The starting design is a 65-residue minibinder with three helices, set against an exocyst subunit Exo70 family protein from Noccaea caerulescens, possibly just one domain of it.

Target: MIANGMISSTIYKKLRKKVIVDAFSRLGFEKLNSTQMMKLEWEIKKWMPVTTVAVTTLFNGERILCDHIFSSSVVESSFVEITLESALNLFVLPITVAKCRKTAEKIYPTLDVYQTILHLIPKIEQIFSYDLTASVRSQAAESLEKLRRIRECYDDKIPIADSRWRSPSAHEVCHELHRLPR

Starting binder: MAEIFKDAEDIIEDVKKGGKPRIRSPRDFFEDLGIDDDEELIDLIEVFLKGILESIQETVEFLER

The predicted pose of the binder on its target:
């Protein structure tokens, strides 16, 4: 009985991890460096809806399934085994965005990433609340802090309320924000 | 934004009751994100979401046996 339960548990975790890994691999995110901002803006456009769906549905669903399936003694390690690698990989993009050279084209996509993480933080903290998942919370929080500091470099030039609502426009793309005449 | 899609808990409950999961219109979600004019991206996200929902449904059905 116990050995059969362990075998079923091992098979379950492997299958759930494979489903998650395969789902992200089909999305085709490119590995980018900080000098490829044009491709990074395209990757941000994909990253925002993917991350919103992943947190609210995929990872949230895995947490709820794990809590139903596994006893309290193994639920944390099982959830980590299924989700941690994919979750950490998903939050690499905000770190890359924070490291990019800042131009007018980069500030508005940067603010979009900031706003996305800010809105998802309560869910991220709820879903990845285990001690062994602290790295996901820390990576999201560090990304948010770095992006907040970038936003603050432009606060006296761009009102916060205006920037959180807007997609970049052709006008805004034509200016280098670190040289704002305003 | 989380308000556009059902919570994962709601999805699991729907499946346990023998119903098919319901999601709110993905088009409203895409409008909120400003991607409603990019059909390739919309299709990509819809396939991603559908795969997630089908996987949850199959898992819950297995556990209910």
């Amino acid at each position: 009985m116990i050995a059969n339960g362990m075998i079923s548990s091992t098979i379950y975790k492997k299958l759930r991890k494979k489903v998650i890994v395969d789902a992200f691999s089909r999305l085709g995110f490119e590995k980018l460096n900080s000098t490829q901002m044009m491709k990074l803006e395209w990757e941000i456009k994909k990253w925002m809806p993917v991350t919103t769906v992943a947190v609210t549905t995929l990872f949230n669903g895995e947490r709820i399934l794990c809590d139903h399936i596994f006893s309290s003694s193994v639920v944390e390690s099982s959830f980590v085994e299924i989700t941690l690698e994919s979750a950490l990989n998903l939050f690499v993009l905000p770190i890359t965005v924070a490291k990019c050279r800042k131009t007018a084209e980069k500030i508005y996509p940067t603010l979009d990433v900031y706003q996305t993480i800010l809105h998802l933080i309560p869910k991220i903290e709820q879903i990845f609340s285990y001690d062994l998942t602290a790295s996901v919370r820390s990576q999201a929080a560090e990304s948010l802090e770095k992006l907040r500091r970038i936003r603050e470099c432009y606060d006296d030039k761009i009102p916060i309320a205006d920037s959180r609502w807007r997609s970049p426009s052709a006008h805004e793309v034509c200016h280098e924000l670190h040289r704002l005449p305003r | 934004m989380a308000e556009i899609f059902k919570d994962a808990e709601d999805i699991i409950e729907d499946v346990k009751k023998g119903g098919k999961p319901r999601i709110r219109s993905p088009r409203d979600f895409f409008e909120d994100l400003g991607i409603d004019d990019d059909e390739e991206l919309i299709d990509l996200i819809e396939v991603f979401l559908k795969g997630i929902l089908e996987s949850i449904q199959e898992t819950v059905e297995f556990l209910e046996r």

Structures and binding effects here are all computed, so experiments might show something different.

Binder helix 3 runs along a helical face of the target, with binder F48 among target A23, F24, L27, V50 and V53. Helix 2 and the following loop gather around target P49, while helix 1 meets target N60 and I64. Each variant is compared with the parent, the best design up to that point.

We begin with F29W in helix 2, where the phenylalanine rests against target P49, T52 and V53. The replacement has a neutral influence on predicted binding. Tryptophan touches the same residues, so the larger ring seems to add little, and a salt bridge from binder D38 to target K45 disappears.

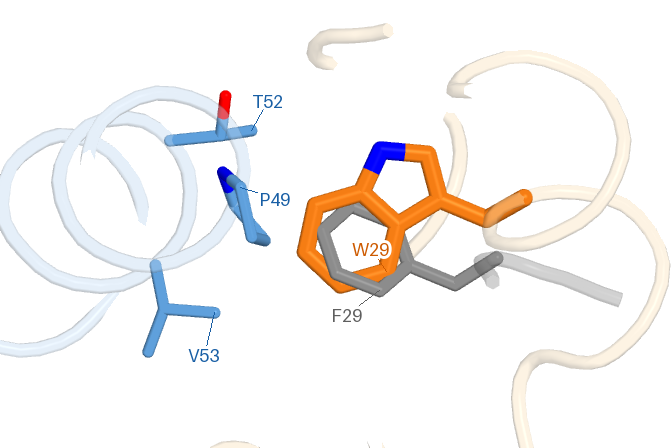
F29W beside target P49, T52 and V53, with the old side chain gray, the new one orange and target residues blue. In every panel, a dashed line is a polar contact in that particular model; the discussion ignores those that don't recur across predictions.

F29L exchanges the same ring for a smaller, branched side chain. Introducing it raises predicted affinity greatly, and this variant becomes the parent. Leucine keeps target P49 and T52 but gives up V53, and the D38 salt bridge is again lost. Binder F30 now reaches target P49, and binder I35 reaches target M48. Less bulk probably lets the neighbors settle closer.

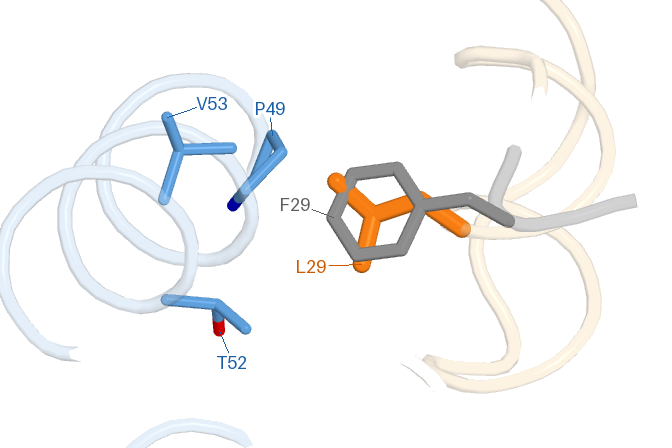
F29L with target P49, T52 and V53.

I52Q alters a helix 3 residue lying against target T57 and L58. The prediction is a large regression from the parent. Glutamine retains only L58, and binder I12 and T59 lose target L65 and Y12, respectively. A polar amide is probably a poor substitute for hydrocarbon in this mostly nonpolar spot.

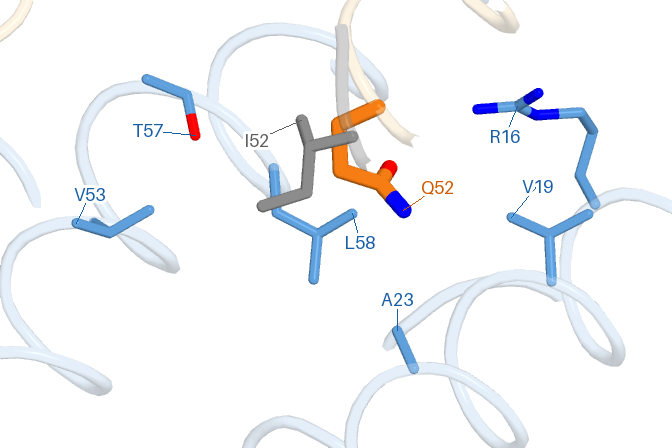
I52Q with target R16, V19, A23, V53, T57 and L58.

Next come A8Q, I45E and F48I together. Binder A8 touches target T57 and N60, binder I45 covers target P49 and V50, and binder F48 fills its hydrophobic pocket. This variant is expected to bind far worse. It cannot be placed reliably on the target, so its contacts are unknown. Burying a charge and removing the ring could both be costly, but their effects cannot be separated.

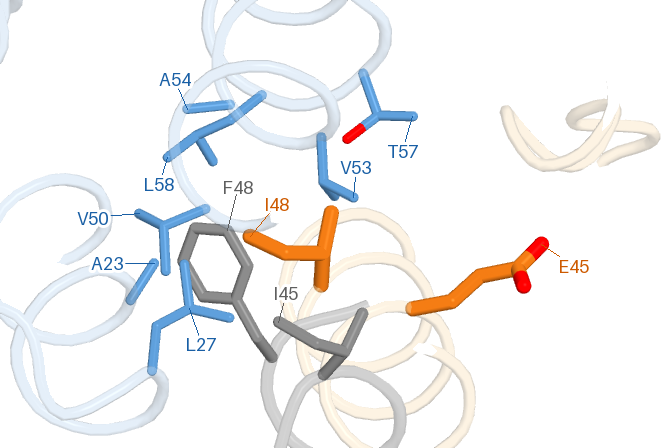
F48I and I45E with target A23, L27, V50, V53, A54, T57 and L58.

Another variant combines I11V, L33F and F48L. Binder I11 only grazes target T57, binder L33 lies against target M48 and P49, and F48 sits in its pocket. The combination strongly disfavors binding in the model. Valine makes no lasting contact, the new F33 keeps only target M48, and L48 holds only target A23 and L27. Helix 3 gains contacts with target T57 and L65, while helix 1 loses some. Thinner packing in the pocket and at the proline may both contribute.

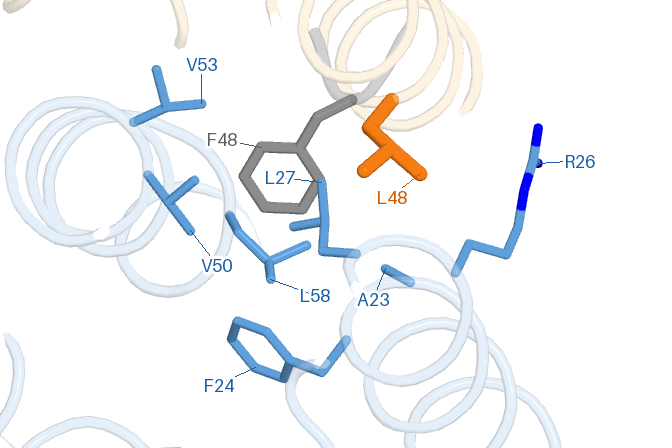
F48L with target A23, F24, R26, L27, V50, V53 and L58.

I35H changes the loop residue that spans target K45, M48 and P49. Introducing it lowers predicted affinity sharply. Histidine touches only M48. The flat, polar ring probably cannot match isoleucine's fit against the proline and the hydrocarbon stem of the lysine.

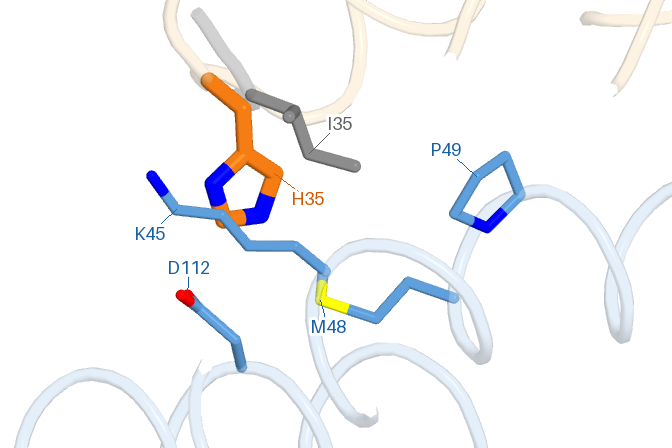
I35H with target K45, M48, P49 and D112.

A8L enlarges the helix 1 alanine next to target T57 and N60. The computed result is essentially no change from the parent, which we keep. Leucine reaches target I64 instead, and binder L49 and L53 pick up target T57, while binder E9 and I12 lose target I64 and L65. Gains and losses appear to cancel.

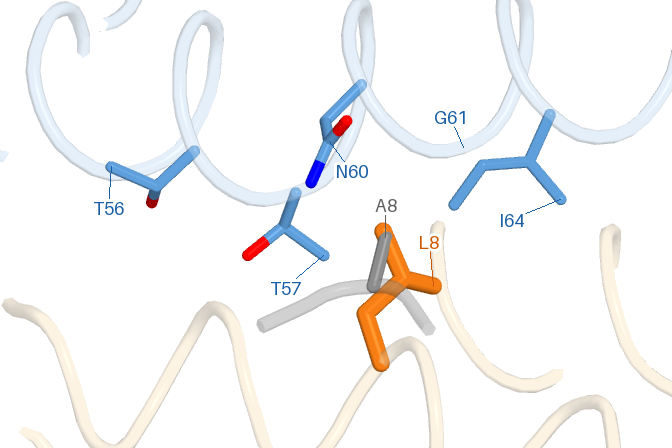
A8L with target T56, T57, N60, G61 and I64.

Now take L44W, at a helix 3 leucine touching target L27 and K46. This variant is predicted to bind worse. Tryptophan keeps L27 and loses K46. Its rigid bulk may fit this edge of the interface poorly, though the contacts alone do not settle the cause.

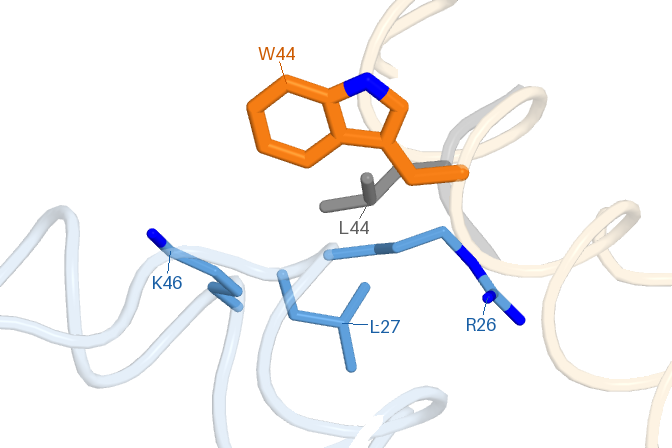
L44W with target R26, L27 and K46.

F48Y adds a hydroxyl to the ring seated among target A23, F24, L27, V50 and V53. The replacement heavily disfavors predicted binding, and the model finds no dependable arrangement for the complex. The pocket probably lacks either room or a hydrogen-bond partner for the hydroxyl. Since this is the only replacement, it shows the sensitivity of position 48 directly.

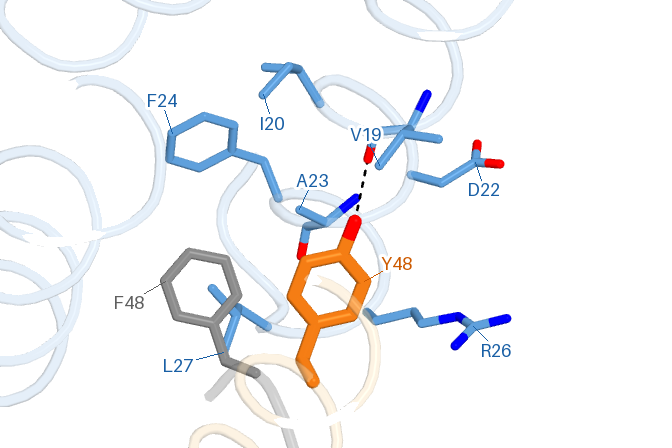
F48Y with target V19, I20, D22, A23, F24, R26 and L27.

F5Y, K6L and L44K arrive together. In the binder's N-terminal loop, F5 brushes target T56 and K6 brushes target T56 and T57, while binder L44 contacts target L27 and K46. Introducing the set raises predicted affinity, and all three are carried into the new parent. Y5 has no steady contact and K44 only skims target L27, but the backbone of L6 hydrogen-bonds to target T56 and T57. The binder D36 backbone bonds to target K45, and binder F48 trades target V50 for A54 and L58. Binder T59 loses its hydrogen bond to target R16. Better seating of the loops may explain the gain, but no single replacement can take the credit.

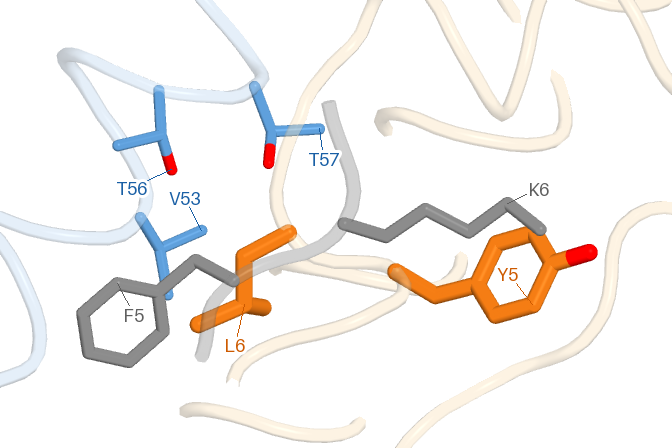
F5Y and K6L with target V53, T56 and T57, the old binder overlaid on the new pose.

L33H replaces the helix 2 leucine against target M48 and P49. The model gives a steep regression from the parent. Histidine still touches both, but binder I35 loses target M48, binder I12 loses target L65, and the D36 hydrogen bond goes. Touching is evidently not enough: a polar ring here probably pays to shed water and unsettles the adjacent loop.

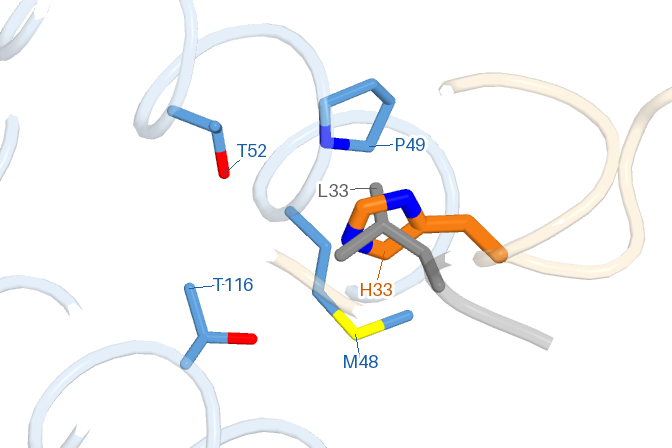
L33H with target M48, P49, T52 and T116, the old binder overlaid on the new pose.

Consider L6N, A8L and I35F. In this parent, binder L6 bonds through its backbone to target T56 and T57. Binder A8 shares a backbone hydrogen bond with target T56 and touches T57 and N60, and binder I35 spans target K45, M48 and P49. The variant is expected to bind much worse. The binder shifts: N6 merely grazes target N60 and K123, L8 meets target G61, and F35 loses target K45. Those backbone bonds vanish, as do the binder D7 salt bridge to target K123 and the contacts of binder L33. A8L alone was neutral in an earlier parent, which casts suspicion on the other replacements without clearing it here.

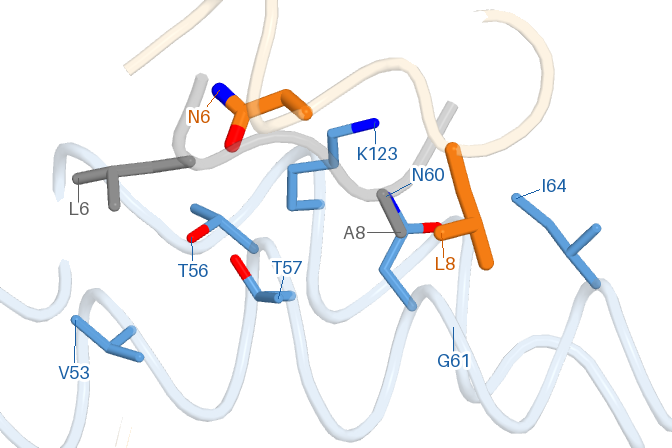
A8L and L6N with target V53, T56, T57, N60, G61, I64 and K123.

L29H, I35V and D36G all fall in one region. Binder L29 touches target P49 and T52, I35 spans target K45, M48 and P49, and the D36 backbone bonds to target K45. Together the replacements strongly disfavor modelled binding. H29 and G36 make no persistent contact, V35 keeps only target P49, and binder L33 loses target M48. Added polarity, a shorter side chain and a looser loop may all erode the grip on this patch.

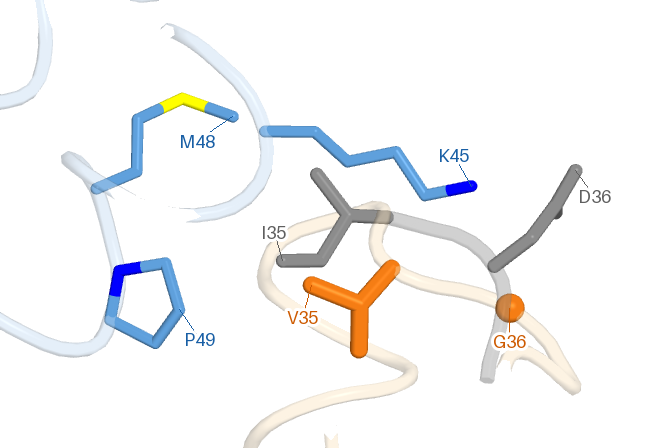
I35V and D36G with target K45, M48 and P49.

L41M changes a helix 3 leucine lying along target K45 and K46. Introducing it keeps predicted affinity about level, and the parent stands. Methionine retains K46, while binder D36 and D38 lose target K45 and W42, respectively. The contacts do not explain why these losses cost so little.

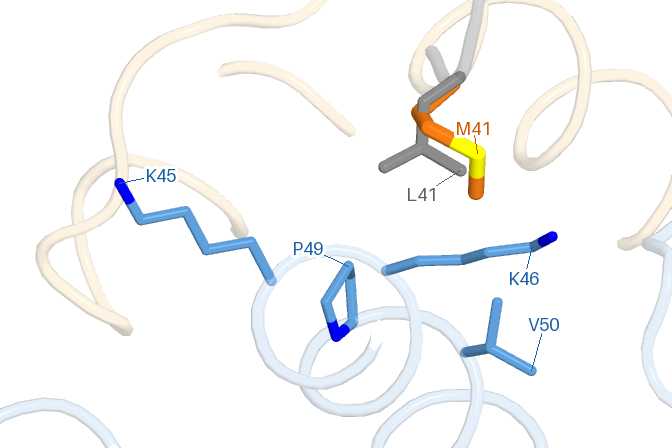
L41M with target K45, K46, P49 and V50.

E3T, A8F and I52M form the next variant. Binder E3 has no stable target contact, A8 sits at target T56, T57 and N60, and binder I52 lies against target T57 and L58. The prediction is a major regression from the parent. T3 stays uninvolved, F8 touches target T57, G61 and I64, and M52 adds target G61. However, the backbone bonds of binder positions 6 and 8 and the D7 salt bridge are gone. The added bulk may push the N-terminal loop away, although no replacement is isolated.

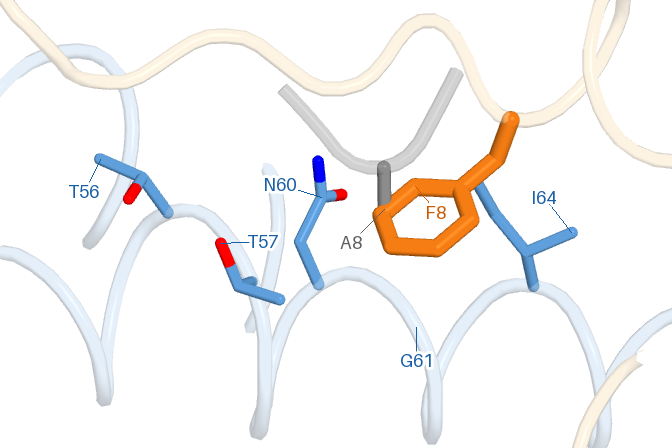
A8F with target T56, T57, N60, G61 and I64.

The best design overall carries F29L plus F5Y, K6L and L44K. It is predicted to bind far better than the start, with a confidently modelled interface.

Final binder: MAEIYLDAEDIIEDVKKGGKPRIRSPRDLFEDLGIDDDEELIDKIEVFLKGILESIQETVEFLER

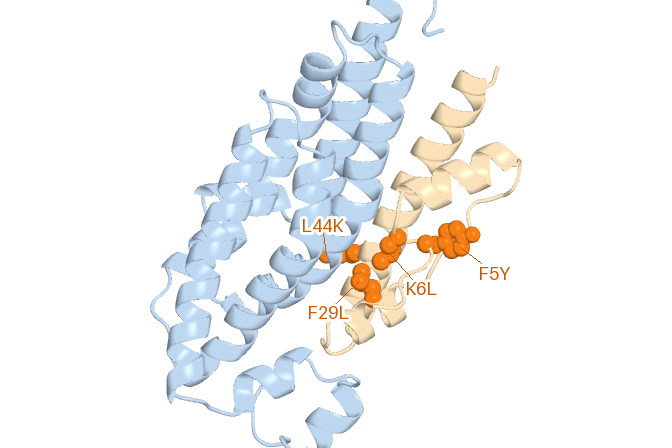
The final complex, with the target pale blue, the binder pale orange and side chains that differ from the start as orange spheres.

The predictions favor a hydrophobic core with polar attachments at its edges. Binder position 48 suits phenylalanine, among target A23, F24, L27, V53, A54 and L58, and position 52 suits isoleucine against target T57 and L58. Around target M48 and P49, they favor aliphatic side chains: leucine at binder 29 and 33, and isoleucine at 35 and probably 45. Binder 41 accepts leucine or methionine.

At the N-terminal end, the favored arrangement keeps the backbone of binder L6 and A8 close to target T56 and T57, with binder D7 and E9 pairing with target K123. Leucine at binder 8 is tolerated in the earlier parent, but both variants that enlarge this residue in the later one fare poorly, alongside other replacements.

The predictions argue against tyrosine at binder 48, glutamine at 52, histidine at 33 or 35, tryptophan at 44, and a bulky aromatic ring in place of leucine at 29.